Mutating a minibinder against an E2 ubiquitin-conjugating enzyme

The target is the N-terminal E2 ubiquitin-conjugating enzyme from Opisthokonta, possibly a single domain of it.

Target sequence: MAFDLVRKRLTKELKLLTENPTPGIRVVDDFSDMRKIRIDMEGASGTLYDGEQYQLLFKFSDQYPFDSPQVTFIGSNIPLHPHIYSNGHICLSILTDDWSPALSINAVCLSILSMLSSCKDKSRPPDNDWYVRTASSDPKKTRWWYHDDAV

Starting binder sequence: DDDEEDEEDEKIILAIWRESKRAKRLYRRFKRQGNLKRMIRVLRKAIRRFKKLAKKYKKKKPSEELREFLKWVYRRMRRALRRLEEKLKQ

Co-folded model of the target and the binder:
Amino acid sequence: MAFDLVRKRLTKELKLLTENPTPGIRVVDDFSDMRKIRIDMEGASGTLYDGEQYQLLFKFSDQYPFDSPQVTFIGSNIPLHPHIYSNGHICLSILTDDWSPALSINAVCLSILSMLSSCKDKSRPPDNDWYVRTASSDPKKTRWWYHDDAV
Amino acid sequence: DDDEEDEEDEKIILAIWRESKRAKRLYRRFKRQGNLKRMIRVLRKAIRRFKKLAKKYKKKKPSEELREFLKWVYRRMRRALRRLEEKLKQ
């Protein structure tokens, strides 16, 4: 069924990450729920985030990989960054408008690491207080373009 | 179930996604404008193209998982079209 394709793809992505670990990225989950994957992330040496430890939560819909994953930082240690809200939501175009099925969990993690590594000034987004007060607990994600009209 | 099947599925998925990019852009624009008639026109064309692509890629022997996923996508496109057409009648 539709879920079978998502599960098949995620199984392969997670196997590749586990067998060929990317520095600073580690899959933490026991895979009891393939739709929710936790990933540890370490800030790169020589950056403002050197030695800092974070955790990401990836959530996947039945339409992955046409849909982007929902990705947030979780836990008590959320990076201080102009594109990361204090509730863990991430402003990154590949999670929304620039998502492509050619991307992967690893590609998203690398993009987030790159975003952190390029930061010159640790600050929150200018609209952080408003966003956090008004946002839902789950960040917006890209959905396949006719999805909302099919339900 | 081997790496070759997975690679072929990924190619098919990406090809269908690429073919849908113009429809996605137009549909989003007309939806922001509230233009139901143009949304319907875009969606009808997208459904026709999707059927042609599904036939084209049948010879590449997509996995059972991908075939079922594509059938599900087709049904969702048809449902969206019916709902838009009902809204237009109102």

All structures and binding effects here are computer predictions, not measurements.

1. What do R38G and E65L do to the starting binder, our first template? The predicted effect is negative, so neither is kept. L65 still lies against target D4, L5 and K8 but cannot form the glutamate's salt bridge to K8, and binder D9 loses its bridge there too. Position 38 has no stable target contact, though glycine can weaken a helix, so either mutation could be responsible.

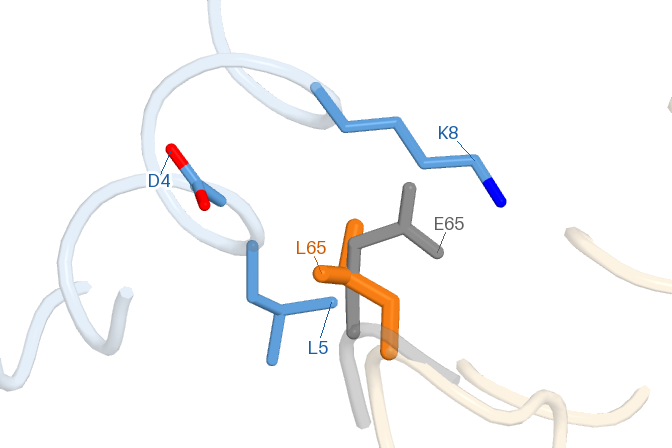
E65L beside target D4, L5 and K8, with the old side chain gray, the new one orange and target residues blue. Here and below, any dashes link polar atoms that lie close in one sampled model; the text goes by what most predictions agree on, which may be fewer bonds.

2. How do M39E and W72N fare? They are predicted to improve binding greatly, and this design becomes the template. The bulky W72 rests on target A2, D62 and Q63, whereas N72 reaches only A2. Position 39 gives up a glancing contact with target D149. Elsewhere, binder F69 gains target Y64, and binder L70 gains target F66. A smaller residue at 72 may let helix 3 settle differently, but neither mutation is tested alone.

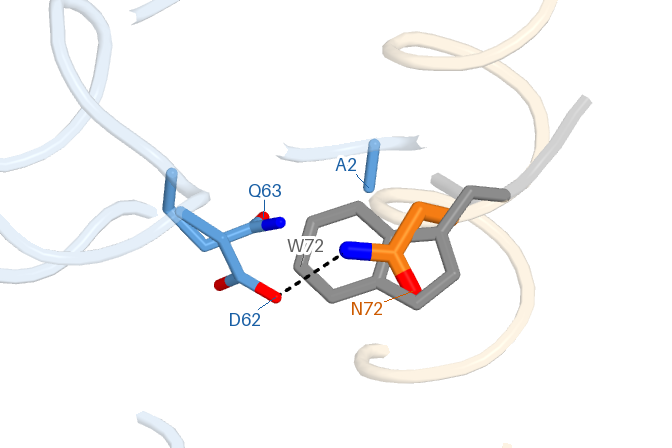
W72N with target A2, D62 and Q63.

3. What follows from W17H and K24R? The pair is predicted to impair binding, and the template stays. W17 spans target F66, W99, S100, P101 and W144, while the smaller histidine covers just F66 and P101. R24 leans on target W145 in place of the lysine's hydrogen bond to the target R143 backbone. Reduced coverage at 17 is a plausible cause.

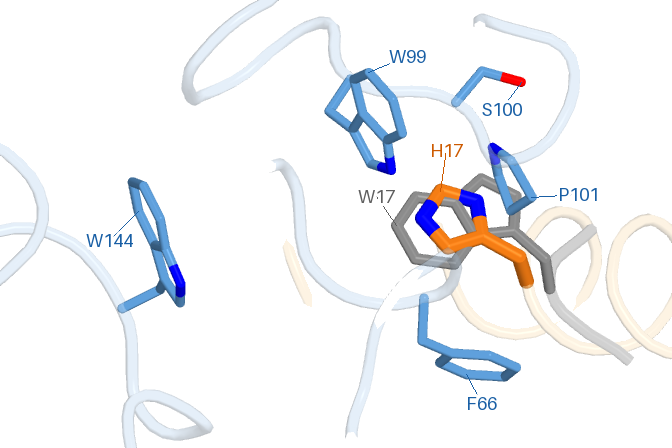
W17H with target F66, W99, S100, P101 and W144.

4. What if K24R comes with F69Y? The predicted effect is positive, and both mutations enter the template. Y69 retains the phenylalanine's contacts with target L5, Q63, Y64 and F66, adds P65, and hydrogen-bonds to the backbone of Q63 and F66. R24 loses the bond to target R143 and only grazes W145 and Y146. The tyrosine hydroxyl seems to suit this loop's backbone, although its contribution is not isolated.

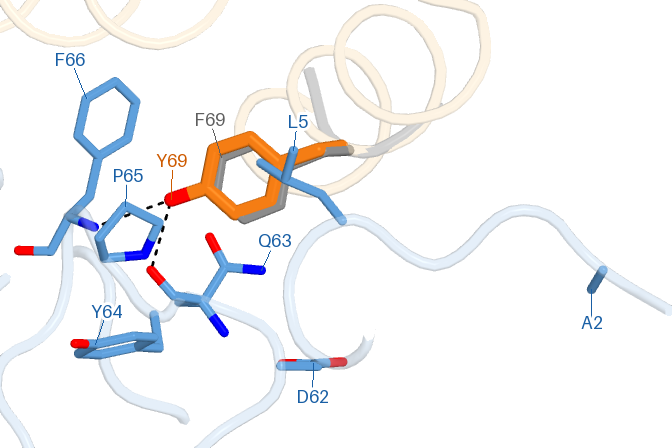
F69Y with target L5 and the loop from D62 to F66.

5. Do D2E and A80R make a difference? Predicted binding is essentially unchanged, and neither is adopted. Position 2 makes no lasting target contact with either side chain. Unlike the alanine, R80 reaches target W145 and forms a salt bridge with D149. The contacts do not explain why this brings no benefit.

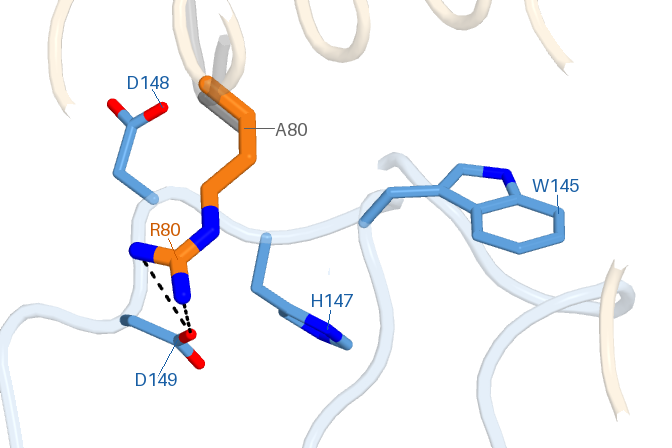
A80R with target W145, H147, D148 and D149.

6. How does the template respond to W17H and S20V? The predicted effect is strongly negative, so both are dropped. H17 holds on to target F66 and P101 but loses W99 and S100. Position 20 merely trades a faint touch on target Y146 for one on W145. Binder E5 and E65 also lose their salt bridges to target K8, suggesting a wider disturbance.

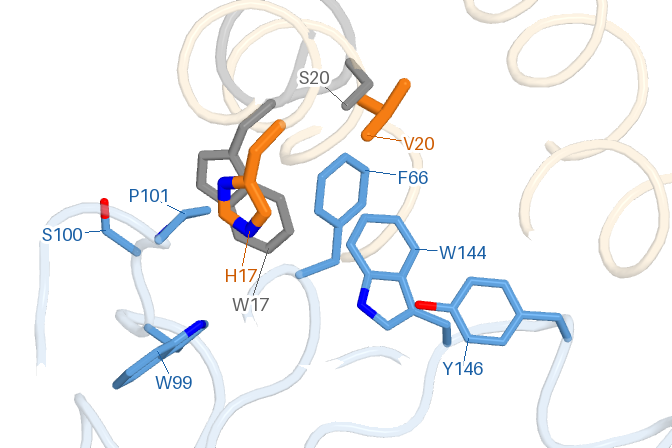
W17H and S20V with target F66, W99, S100, P101, W144 and Y146.

7. What about W17H with Q33E? This design is predicted to impair binding severely and is set aside. Histidine again falls short of target W99 and S100, and binder Y69 slips off target P65. Neither Q33 nor E33 engages the target consistently, which points toward the missing tryptophan.

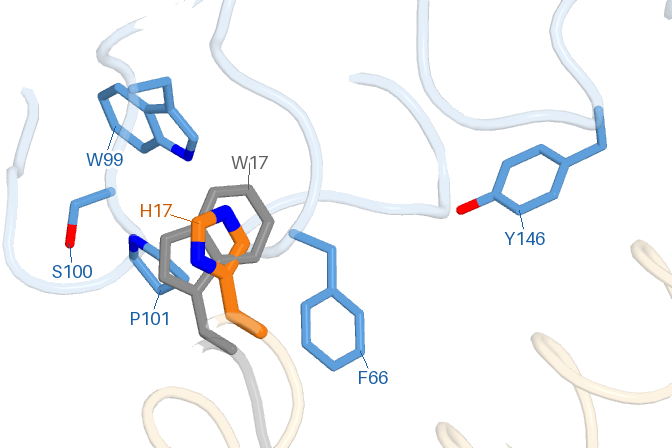
W17H with target F66, W99, S100, P101 and Y146.

8. And W17H with R25K? A large negative effect is predicted, leaving the template as it is. R25K preserves the charge at a position with no stable target contact, while H17 once more loses target W99 and S100. Every design containing W17H does poorly whatever its partner mutation, so this surface probably needs the broad indole ring.

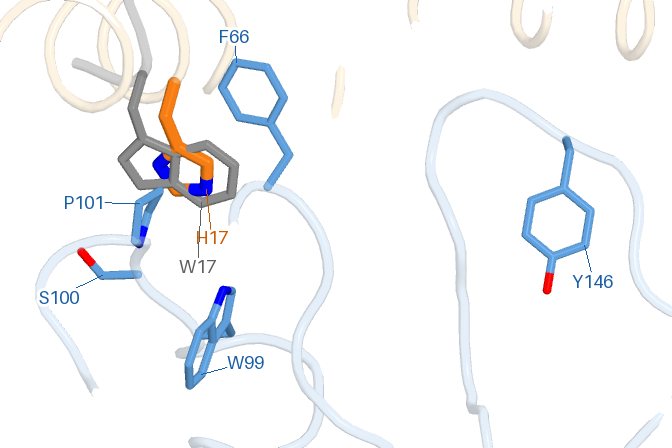
W17H beside target F66, Y146 and the stretch from W99 to P101.

9. What happens with I13L and R32Q? The predicted effect is neutral, and the template is retained. L13 keeps the isoleucine's contacts with target P65 and F66 but not P101, and Q32 gives up a salt bridge to target D97. New packing of binder W17 and V73 against target W144 may offset these losses.

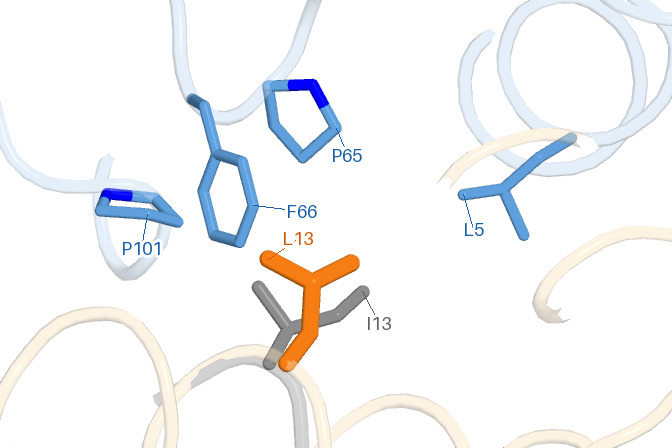
I13L with target L5, P65, F66 and P101.

10. Where do D6Q and Y69L lead? They are predicted to impair binding and are not carried forward. Q6 stays beside target K8 and K12, but a backbone hydrogen bond and packing replace the aspartate's salt bridges. L69 touches target L5, Q63 and F66, yet loses Y64, P65 and the tyrosine's hydrogen bonds. Either loss could matter.

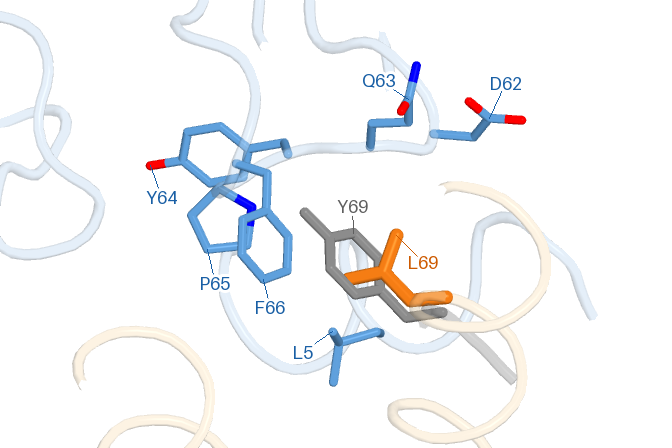
Y69L with target L5, Q63, Y64, P65 and F66.

11. What does Y69L do alongside D9N? Here the predicted effect is strongly negative, and the template stands. Leucine sheds the same loop contacts as before. D9 only brushes target L5 and K8, and N9 only L5, while binder E65 now sits near the like-charged target D4. The repeated setback suggests that tyrosine suits position 69 better than leucine, though the contacts do not fully explain the larger drop.

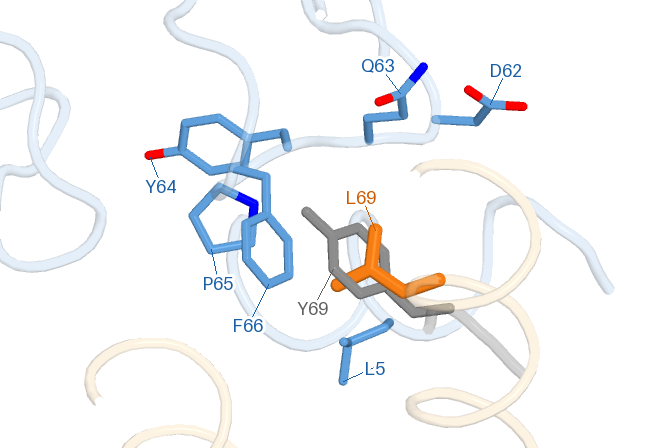
Y69L beside target L5 and the loop from D62 to F66.

12. How do L14H and Y27E compare with the template? The model predicts that they impair binding, so both are discarded. Their partners are unchanged: target P101 and A102 for position 14, and target W145 for position 27. Both mutations put more polar groups against largely nonpolar residues, which may make the same contacts less favorable.

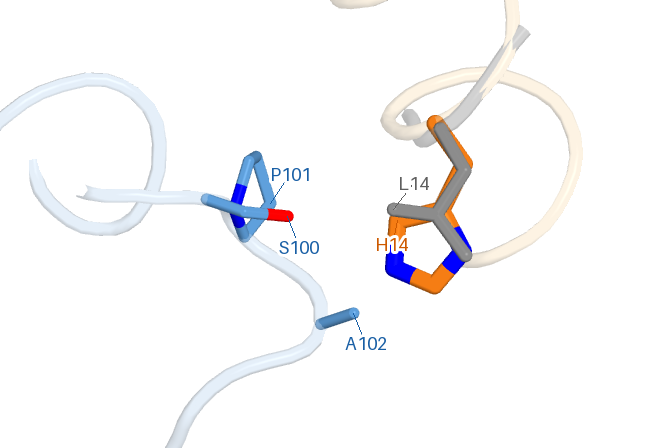
L14H with target S100, P101 and A102.

13. What comes of the charge reversals D6K and K31D? They are predicted to impair binding sharply, and neither is kept. K6 lies against target K8, with the salt bridges to K8 and K12 gone, and binder E5 loses its bridge as well. Position 31 goes from no lasting contact to skimming target T142. A positive charge facing the target's lysines is the likelier problem.

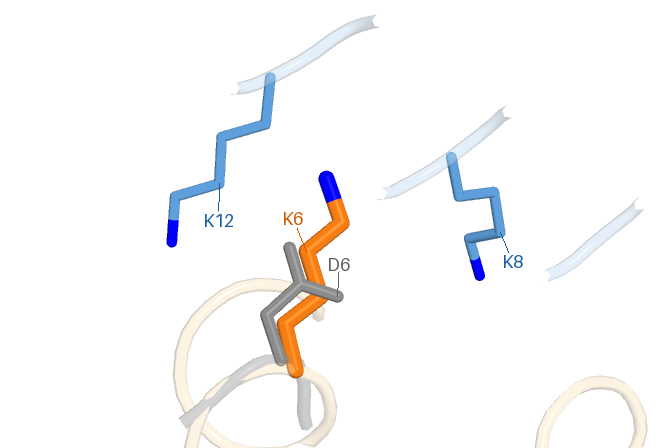
D6K with target K8 and K12.

14. What is the result of E65L with L70F? Little change in binding is predicted, so the template remains. L65 loses target F3 and the salt bridge to K8, while F70 meets target F66 just as leucine does. New salt bridges from binder D3 to target K12 and from binder R83 to target D148 may compensate. The charge at 65 appears dispensable in this setting.

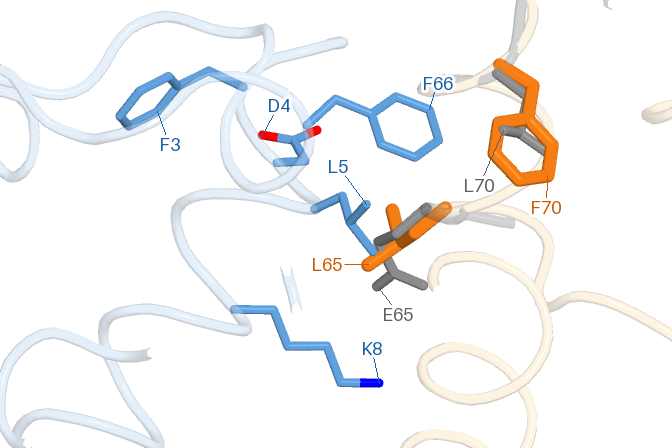
E65L and L70F with target F3, D4, L5, K8 and F66.

15. How do Y27D and R28L turn out? Their predicted effect is negative, and they are left out. D27 still meets target W145, but offers it a small charged group in place of an aromatic ring. L28 loses the arginine's packing and salt bridge with target D97. Both changes may contribute.

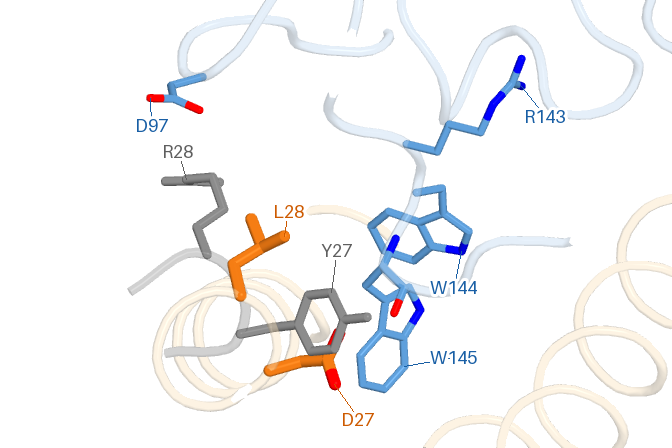
Y27D and R28L with target D97, R143, W144 and W145.

The best overall is design 4, which carries K24R, M39E, F69Y and W72N. Its interface is modelled with confidence, and it is predicted to bind far better than the starting binder.

Final binder sequence: DDDEEDEEDEKIILAIWRESKRARRLYRRFKRQGNLKREIRVLRKAIRRFKKLAKKYKKKKPSEELREYLKNVYRRMRRALRRLEEKLKQ

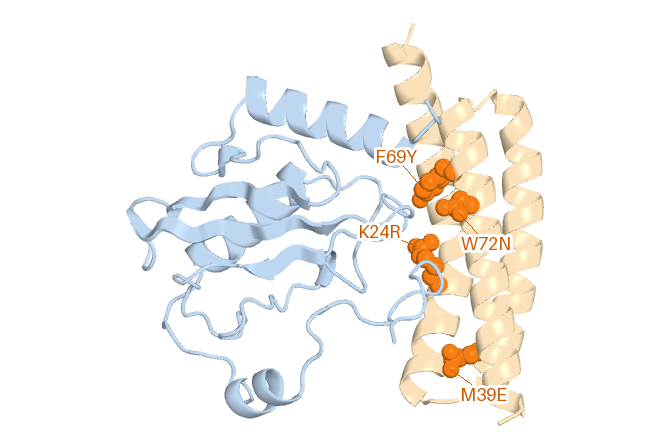
The final complex, with the target pale blue, the binder pale orange and side chains that differ from the start as orange spheres.

For this target, the predictions favor a nonpolar patch around its P65, F66 and P101, supplied by binder I13, L14, I16, W17, F50, Y69, L70 and V73. The clearest preferences are tryptophan at 17, broad enough to reach target W99 and S100, and tyrosine at 69, which combines ring packing with hydrogen bonds to the target backbone. Leucine at 13 and phenylalanine at 70 appear tolerated, and position 72 does not need a large ring.

Around that patch, the predictions favor acidic binder residues at 5 and 6 facing the target's K8 and K12 region, an aromatic residue at 27 against target W145, and arginine at 28 near target D97. They argue against histidine at 17, leucine at 69, a positive charge at 6, and more polar replacements at 14 and 27. Because the mutations come in pairs, each preference is an inference, best supported at positions 17 and 69.